# An antibody Fv against the Arf-GAP domain of AGD15

The starting design is an antibody Fv set against the Arf-GAP domain of AGD15, a probable ADP-ribosylation factor GTPase-activating protein from Arabidopsis thaliana. All structures and binding outcomes here are predicted, not measured.

Target: SKILEALLKHPDNRECADCRSKAPRWASVNLGIFICMQCSGIHRSLGVHISQVRSITLDTWLPDQVAFMKSTGNAKGNEYWESELPQHFERSSSDTFIRAKYSEKRWVSPGAIQP

Starting design: VH: EVQLVQSGAEVKKPGASVKVSCKASGYGSYIRAKHWVRQAPGQGLEWIGGIYRISGGTIYRRKFQGRVTMTADTSTSTVYMELSSLRSEDTAVYYCARGELGALHYWGQGTLVTVSS VL: DVQVTQSPSSLSASVGDRVTITCRSSQSLLLRYGKHALSWYLHKPGKAPQLLIYEASNRESGVPDRFSGSGSGTDFTLTISSLQPEDFATYYCMQRHVPPFTFGQGTKVEIK

The two are predicted to dock like this:
């Protein structure tokens, strides 16, 4: 929708939440993050209980999903998911990284509240 | 090259408040949580609390609850710790720190706060 | 609250000695991905604390090989294999497993 296109223009959402590739066109609607197509494929392998993938352009979105993306986005999402991530971590669109991040919650700080 | 630069030393009277700043530089530093740690003379290190800037959360050690307020200014990459109702035992060096992997990897230079009548 | 207790509170040692400091936690510091949320710091008067060891056994970048960490569950050890003159300082362990995050009381290492 027009709302989703506006969200993608926000500086926080200009890069994939995981690999930082430019102009992500996919999202995890339950995690509140925008991701690239390659990372979205890996997210689908995590299971719907962890990540629920949608395309910005190809899928129908529920109003609650759009509202959650508005309230979250990549910066707020990664404050939670990458809170403990090393400063110069070498990013890639890899199954190992994405699984560690979301399935294992490896870089979530103790006591943090998921947005 | 993460760097945390704190405001200068303060001298305060009992009952006053102090507000210490910590400006972060370097890649990604403003998005990460910041922690405040102090050391009183002759004492060990003591964690005061932390601030999770974007989600808006703060966590304070119970003994400071009600006297400490941590805030953040995203536009300047600066966090603040304000401690009110100061007492002589609050005399300490106050450090801000940023962590990763369960530890505090980056530390500010420290700010001496002296509380004396 | 999780308490961490260091032993000894102080020690004196000569240059070249092997020094061992222990840290015991009141509950397990094991994280779900198999690492422990226990870190070690060196602190000298007038300077900020310096991280030595994170995740119980990982040496921070730039920290000399003579520093090593070990342990699991509730019992952890910092070892300095050959004490150098610049190693006189107070050493702290810290848990960051459960808020409030807590430091040990410190171990002062004096060079004789």
């Amino acid at each position: 929708s027009k709302i989703l296109e506006a969200l993608l223009k926000h500086p926080d959402n200009r890069e994939c939440a995981d690999c930082r590739s430019k102009a992500p066109r996919w999202a995890s609607v339950n995690l509140g993050i925008f991701i690239c197509m390659q990372c979205s494929g890996i997210h689908r392998s995590l299971g719907v209980h962890i990540s629920q993938v949608r395309s910005i352009t190809l899928d129908t979105w529920l109003p609650d999903q759009v509202a959650f993306m508005k309230s979250t986005g990549n910066a707020k999402g990664n404050e939670y998911w990458e809170s403990e991530l090393p400063q110069h971590f070498e990013r890639s669109s890899s199954d190992t990284f994405i699984r560690a991040k979301y399935s294992e919650k490896r870089w979530v700080s103790p006591g943090a509240i998921q947005p | 090259e993460v760097q945390l630069v704190q405001s200068g030393a303060e001298v305060k009277k009992p009952g006053a408040s102090v507000k210490v700043s910590c400006k972060a530089s370097g890649y990604g530093s403003y998005i990460r949580a910041k922690h405040w740690v102090r050391q009183a003379p002759g004492q060990g290190l003591e964690w005061i609390g932390g601030i999770y800037r974007i989600s808006g959360g703060t966590i304070y050690r119970r003994k400071f609850q009600g006297r400490v307020t941590m805030t953040a200014d995203t536009s300047t990459s600066t966090v603040y710790m304000e401690l009110s109702s100061l007492r002589s035992e609050d005399t300490a060096v106050y450090y801000c720190a940023r962590g990763e992997l369960g530890a505090l990897h980056y530390w500010g230079q420290g700010t001496l706060v002296t509380v004396s009548s | 609250d999780v308490q961490v207790t260091q032993s000894p509170s102080s020690l004196s040692a000569s240059v070249g000695d092997r020094v061992t400091i222990t840290c015991r936690s009141s509950q397990s510091l094991l994280l779900r991905y198999g690492k422990h949320a226990l870190s070690w710091y060196l602190h000298k008067p007038g300077k900020a604390p310096q991280l030595l060891i994170y995740e119980a056994s990982n040496r921070e970048s730039g920290v000399p090989d003579r520093f090593s960490g070990s342990g699991s569950g509730t019992d952890f050890t910092l070892t300095i294999s050959s004490l150098q003159p610049e190693d006189f300082a107070t050493y702290y362990c810290m848990q960051r497993h459960v808020p409030p995050f807590t430091f040990g009381q410190g171990t002062k290492v004096e060079i004789k």

Numbering is sequential along each chain. Binder residues are marked heavy or light, and all others belong to the target.

Heavy CDR-H2 rests on the helix carrying A75, K76 and E79, while CDR-H1 and CDR-H3 meet the loop from S83 to Q87. Light R96 forms a salt bridge with E84, and other light residues reach E104, R106, P110 and G111. Each trial mutates the template, the best design so far, and is compared with it.

## The S83–Q87 loop and its flanks

Q: Heavy Y27 hydrogen-bonds to R20 and Q87, while heavy E100 lies against E84 and P86 and bonds to the Q87 backbone. Is heavy Y27E + heavy E100W expected to bind less well than the template?

A: No, it is predicted to bind better, and it becomes the template. Heavy W100 spreads across E84, L85, P86 and Q87, while heavy E27 only grazes Q87. Replacing a negative charge beside E84 with a broad ring plausibly helps, though neither mutation is tested alone.

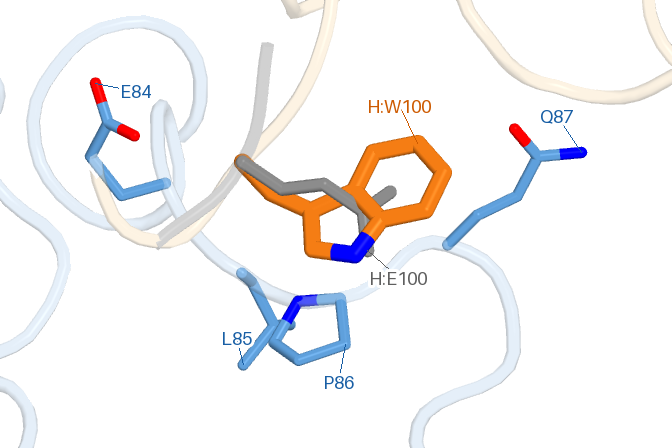
Heavy E100W, with the old side chain gray, the new one orange, and target E84 to Q87 blue. Throughout, dashed lines are the polar contacts of just the one model drawn; the discussion ignores those that don't recur across predictions.

Q: Light Y33 rests on R106, and light H97 brushes P110. By the best estimate, does light Y33N + light H97Y strengthen, weaken or preserve binding?

A: It weakens binding greatly, by this computed estimate. Light N33 scarcely reaches R106, light Y97 adds little at P110, and light R32 loses its bond to E104. Asparagine may be a poor substitute for a ring lying against arginine.

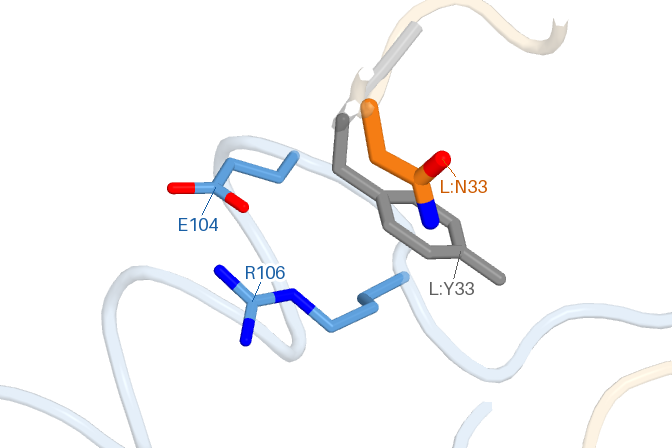
Light Y33N beside target E104 and R106.

Q: Heavy R32 bonds to the L85 backbone, and heavy S55 to E79. If the template acquires heavy R32W + heavy S55N, which way does predicted binding move?

A: Sharply downward, most likely. Heavy W32 lies on E82 and S83 without the L85 bond, and heavy N55, heavy Y52 and heavy R53 all lose contacts with E79. Disrupting the hydrogen bonds around that carboxylate could explain much of the drop.

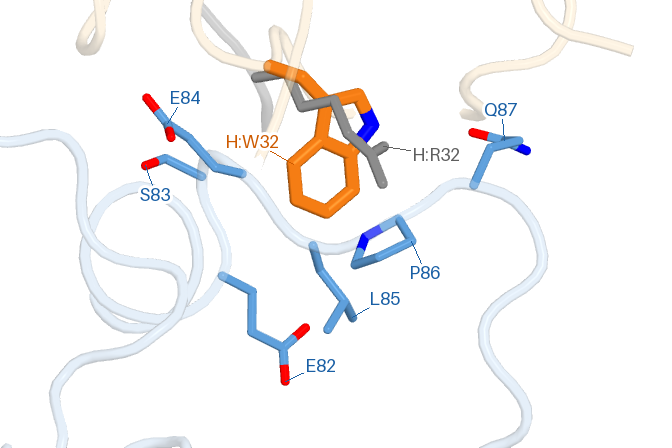
Heavy R32W beside target E82 to Q87.

Q: Heavy E27 grazes Q87, heavy I54 covers A75, K76 and E79, and heavy W100 spans E84 to Q87. Would heavy E27Y + heavy I54V + heavy W100V lose grip?

A: No, the predicted grip stays about the same, and the template stands. Heavy V100 keeps only P86, and heavy V54 only its backbone bond to E79. New packing by heavy Y27 on Q87 and heavy Y30 on N78 and E79 may compensate.

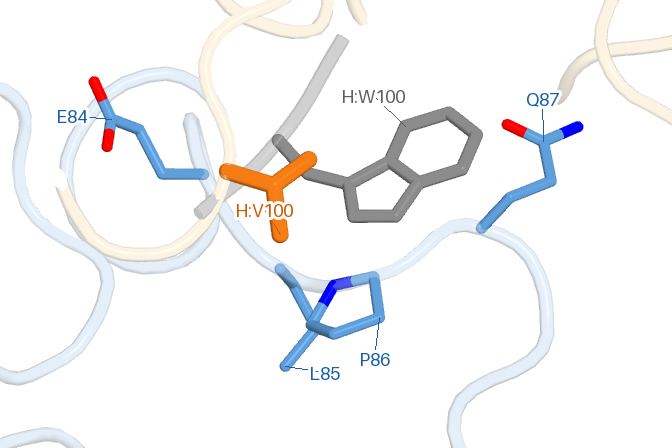
Heavy W100V beside target E84 to Q87.

Q: Heavy R32 bonds to L85, heavy L101 bonds to E84 and touches P86, and light F101 rests on P110. Does heavy R32Y + heavy L101R + light F101Y weaken or strengthen the grip?

A: It is predicted to weaken it severely. No reliable bound arrangement emerges, so contacts cannot show which mutation is responsible.

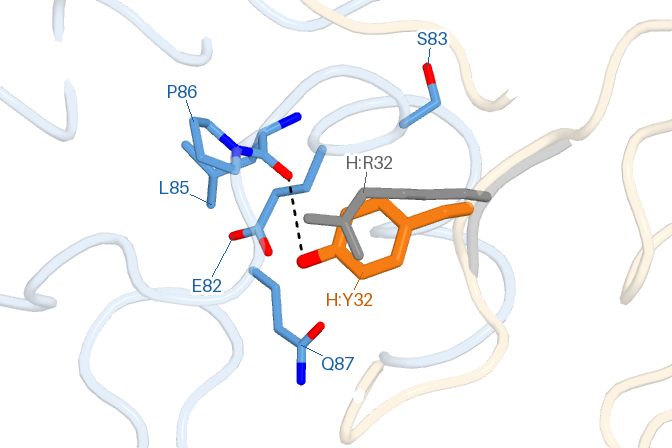
Heavy R32Y near target E82, S83 and L85.

Q: Heavy E27 grazes Q87, heavy I31 skims A75, N78, E79 and E82, and heavy W100 covers E84 to Q87. Is heavy E27Y + heavy I31G + heavy W100V expected to bind less well than the template?

A: Yes, it is predicted to bind less well. Heavy V100 touches P86 and bonds to E84 through its backbone, heavy G31 makes only faint contacts, and heavy R32 trades its L85 bond for packing on E79. Since the other two mutations were tolerated alongside heavy I54V, a glycine that loosens CDR-H1 is a reasonable suspect.

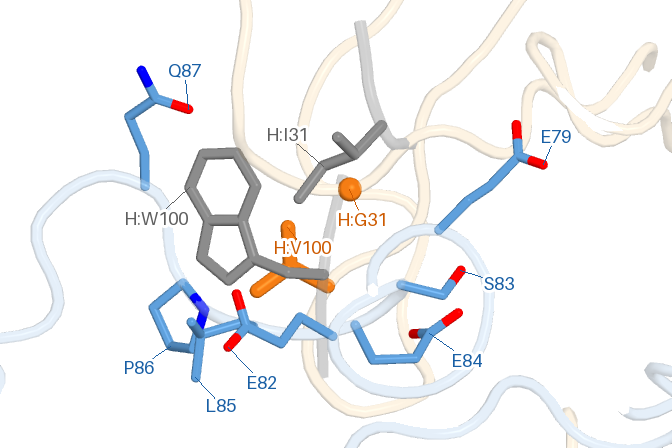
Heavy W100V and heavy I31G with target E79 and E82 to Q87.

## The E104–G111 stretch and the interface centre

Q: Light R32 bonds to the E104 backbone, and light H97 brushes P110. What is the best estimate for binding with light R32Q + light H97W?

A: It is preserved, by this computed estimate, and the template stays. Light Q32 barely reaches E104, and light W97 only skims P110. New bonds from heavy E1 and heavy E27 to H88 may offset the lost one.

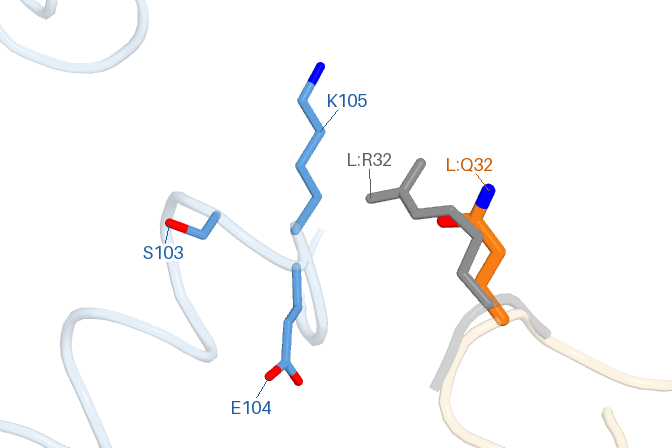
Light R32Q beside target S103, E104 and K105.

Q: Heavy Y52 touches E79 and bonds to S109, heavy W100 covers E84 to Q87, and light Y33 rests on R106. Where would heavy Y52G + heavy W100V + light Y33N move predicted binding?

A: Far downward, most likely. There is no dependable pose to inspect, but removing three aromatic rings together probably strips away too much contact surface.

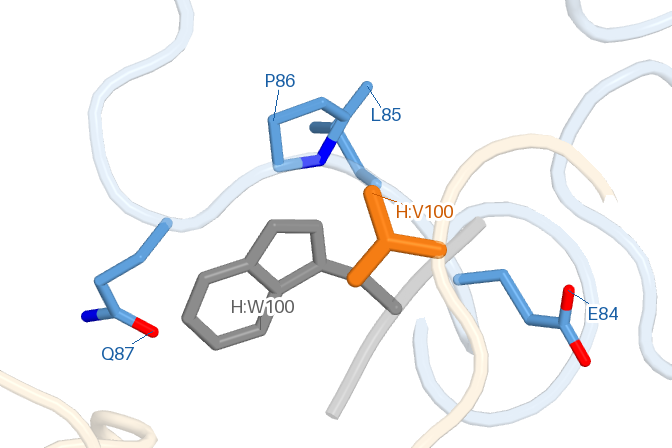
Heavy W100V with target E84, L85, P86 and Q87.

Q: Heavy I31 skims the E79 helix, heavy W100 spans E84 to Q87, and light R32 bonds to E104. Would a variant with heavy I31N + heavy W100S + light R32Y lose grip?

A: Yes, its grip is expected to loosen. Heavy N31 bonds to E79 and light Y32 to the backbone from E104 to R106, but heavy S100 touches only E84. The added hydrogen bonds, which must compete with water, may not repay the lost packing.

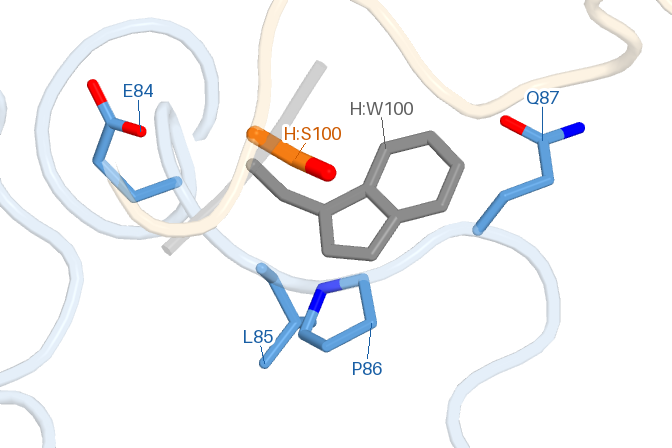
Heavy W100S beside target E84 to Q87.

Q: Heavy R32 bonds to the L85 backbone, light K35 has no lasting contact, and light P99 sits on P110 and G111. Does heavy R32K + light K35R + light P99V weaken or strengthen the grip?

A: It strengthens the predicted grip, and all three mutations enter the template. Heavy K32 bonds to the backbones of both E82 and L85 and lies against S83. Light R35 grazes R106, and light V99 keeps only P110. Lysine's compact charged tip may fit well between the backbone carbonyls, though its share of the gain is not isolated.

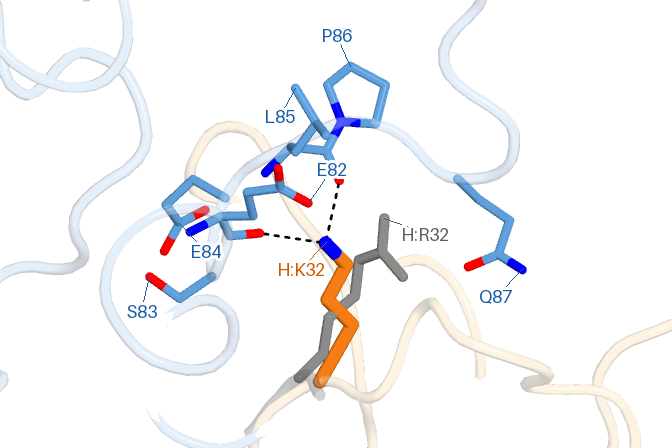
Heavy R32K beside target E82 to Q87.

## Around E79, E84 and R106

Q: The heavy R53 backbone bonds to E79, heavy G99 grazes S83, and light Y33 now just brushes E104. Is heavy R53N + heavy G99Y + light Y33K expected to bind less well than the template?

A: Yes, it is predicted to bind far less well. The complex is too uncertain for contacts to explain why. Tyrosine might crowd the space glycine leaves, or lysine might be repelled by R106.

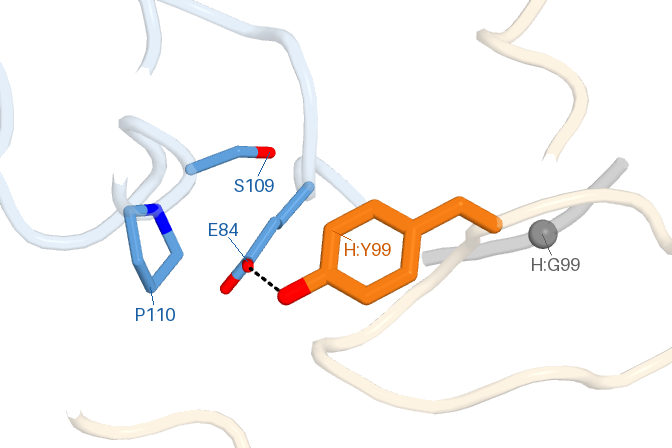
Heavy G99Y near target E84, S109 and P110.

Q: Heavy R98 bonds to Q87, and light R35 grazes R106. Is heavy R98N + light R35W estimated to strengthen, weaken or preserve binding?

A: It preserves binding, by this computed estimate, and is not carried forward. Heavy N98 lets go of Q87, while light W35 packs against E84 and R106 and bonds to the R106 backbone. Gain and loss may cancel.

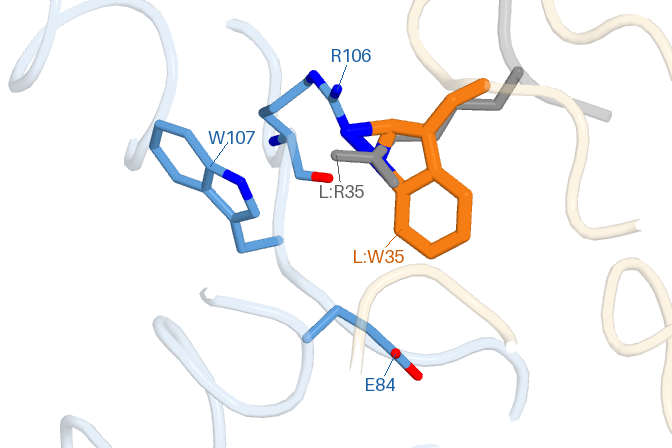
Light R35W beside target E84, R106 and W107.

Q: Light Y33 brushes E104, light R35 grazes R106, and light F101 rests on P110. If the template acquires light Y33A + light R35W + light F101L, which way does binding move?

A: Probably downward, though this prediction is uncertain. Light A33 and light W35 both bond to R106, and the tryptophan again meets E84. However, light L101 loses P110 and heavy I59 loses G111, suggesting that cover over this turn matters.

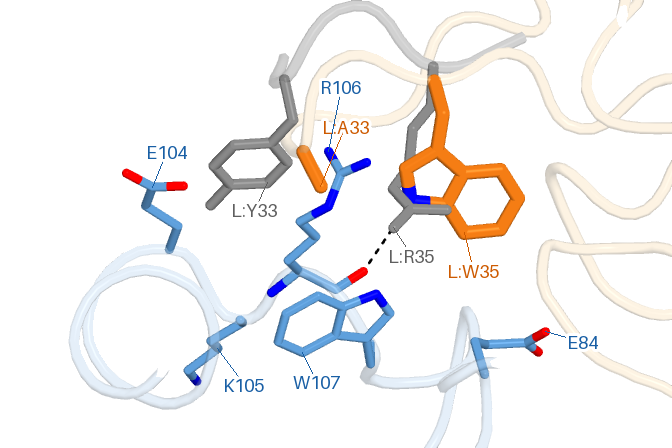
Light Y33A and light R35W with target E84 and E104 to W107.

Q: Heavy I31 and heavy G57 have no stable contacts in this template, while heavy I54 covers A75, K76 and E79. Would heavy I31T + heavy I54V + heavy G57R lose grip?

A: No, the predicted grip tightens slightly, making this the template. Heavy T31 lies against N78 and E79 and bonds to the E82 backbone, heavy V54 retains the helix contacts, and heavy R57 just reaches I113. A small polar threonine may suit the helix, although the three mutations share the result.

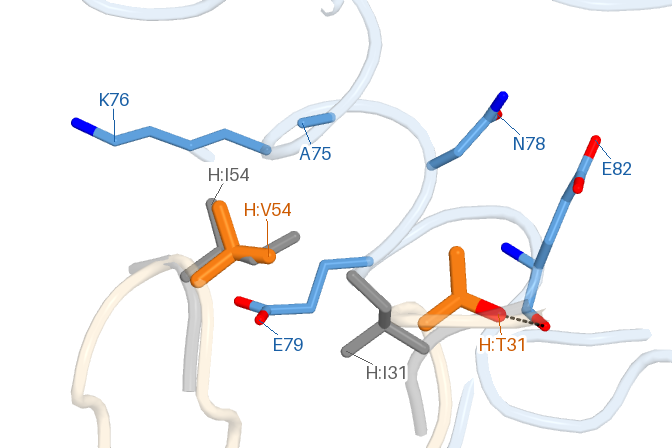
Heavy I54V and heavy I31T with target A75, K76, N78, E79 and E82.

## The whole interface

The best design combines heavy Y27E + I31T + R32K + I54V + G57R + E100W with light K35R + P99V. Its interface is confidently modelled, and it is predicted to bind far better than the start.

Final design: VH: EVQLVQSGAEVKKPGASVKVSCKASGEGSYTKAKHWVRQAPGQGLEWIGGIYRVSGRTIYRRKFQGRVTMTADTSTSTVYMELSSLRSEDTAVYYCARGWLGALHYWGQGTLVTVSS VL: DVQVTQSPSSLSASVGDRVTITCRSSQSLLLRYGRHALSWYLHKPGKAPQLLIYEASNRESGVPDRFSGSGSGTDFTLTISSLQPEDFATYYCMQRHVVPFTFGQGTKVEIK

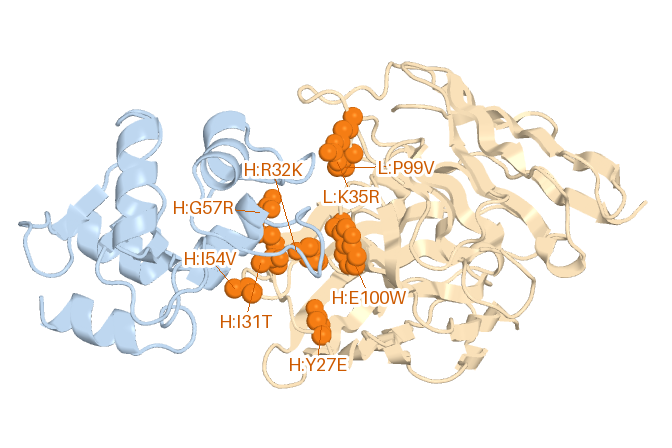
The final complex, with the target pale blue, the binder pale orange and side chains that differ from the start as orange spheres.

Along the S83–Q87 loop, the predictions favor a broad aromatic at heavy 100 and a lysine at heavy 32 that reaches backbone carbonyls. E84 stays held by light R96 and the CDR-H3 backbone. On the helix, they favor threonine at heavy 31, a branched hydrophobic residue at heavy 54, and heavy Y52 and heavy S55 around E79. They also favor retaining the rings of light Y33 near R106 and light F101 on P110.

Because mutations came in groups, the warnings are inferences. Designs predicted to bind less well carry aromatics at heavy 32 or heavy 99, glycine at heavy 31 or heavy 52, asparagine at heavy 55, serine at heavy 100, or a replacement for light Y33. Extra hydrogen bonds at the edge do not reliably make up for packing lost at the centre.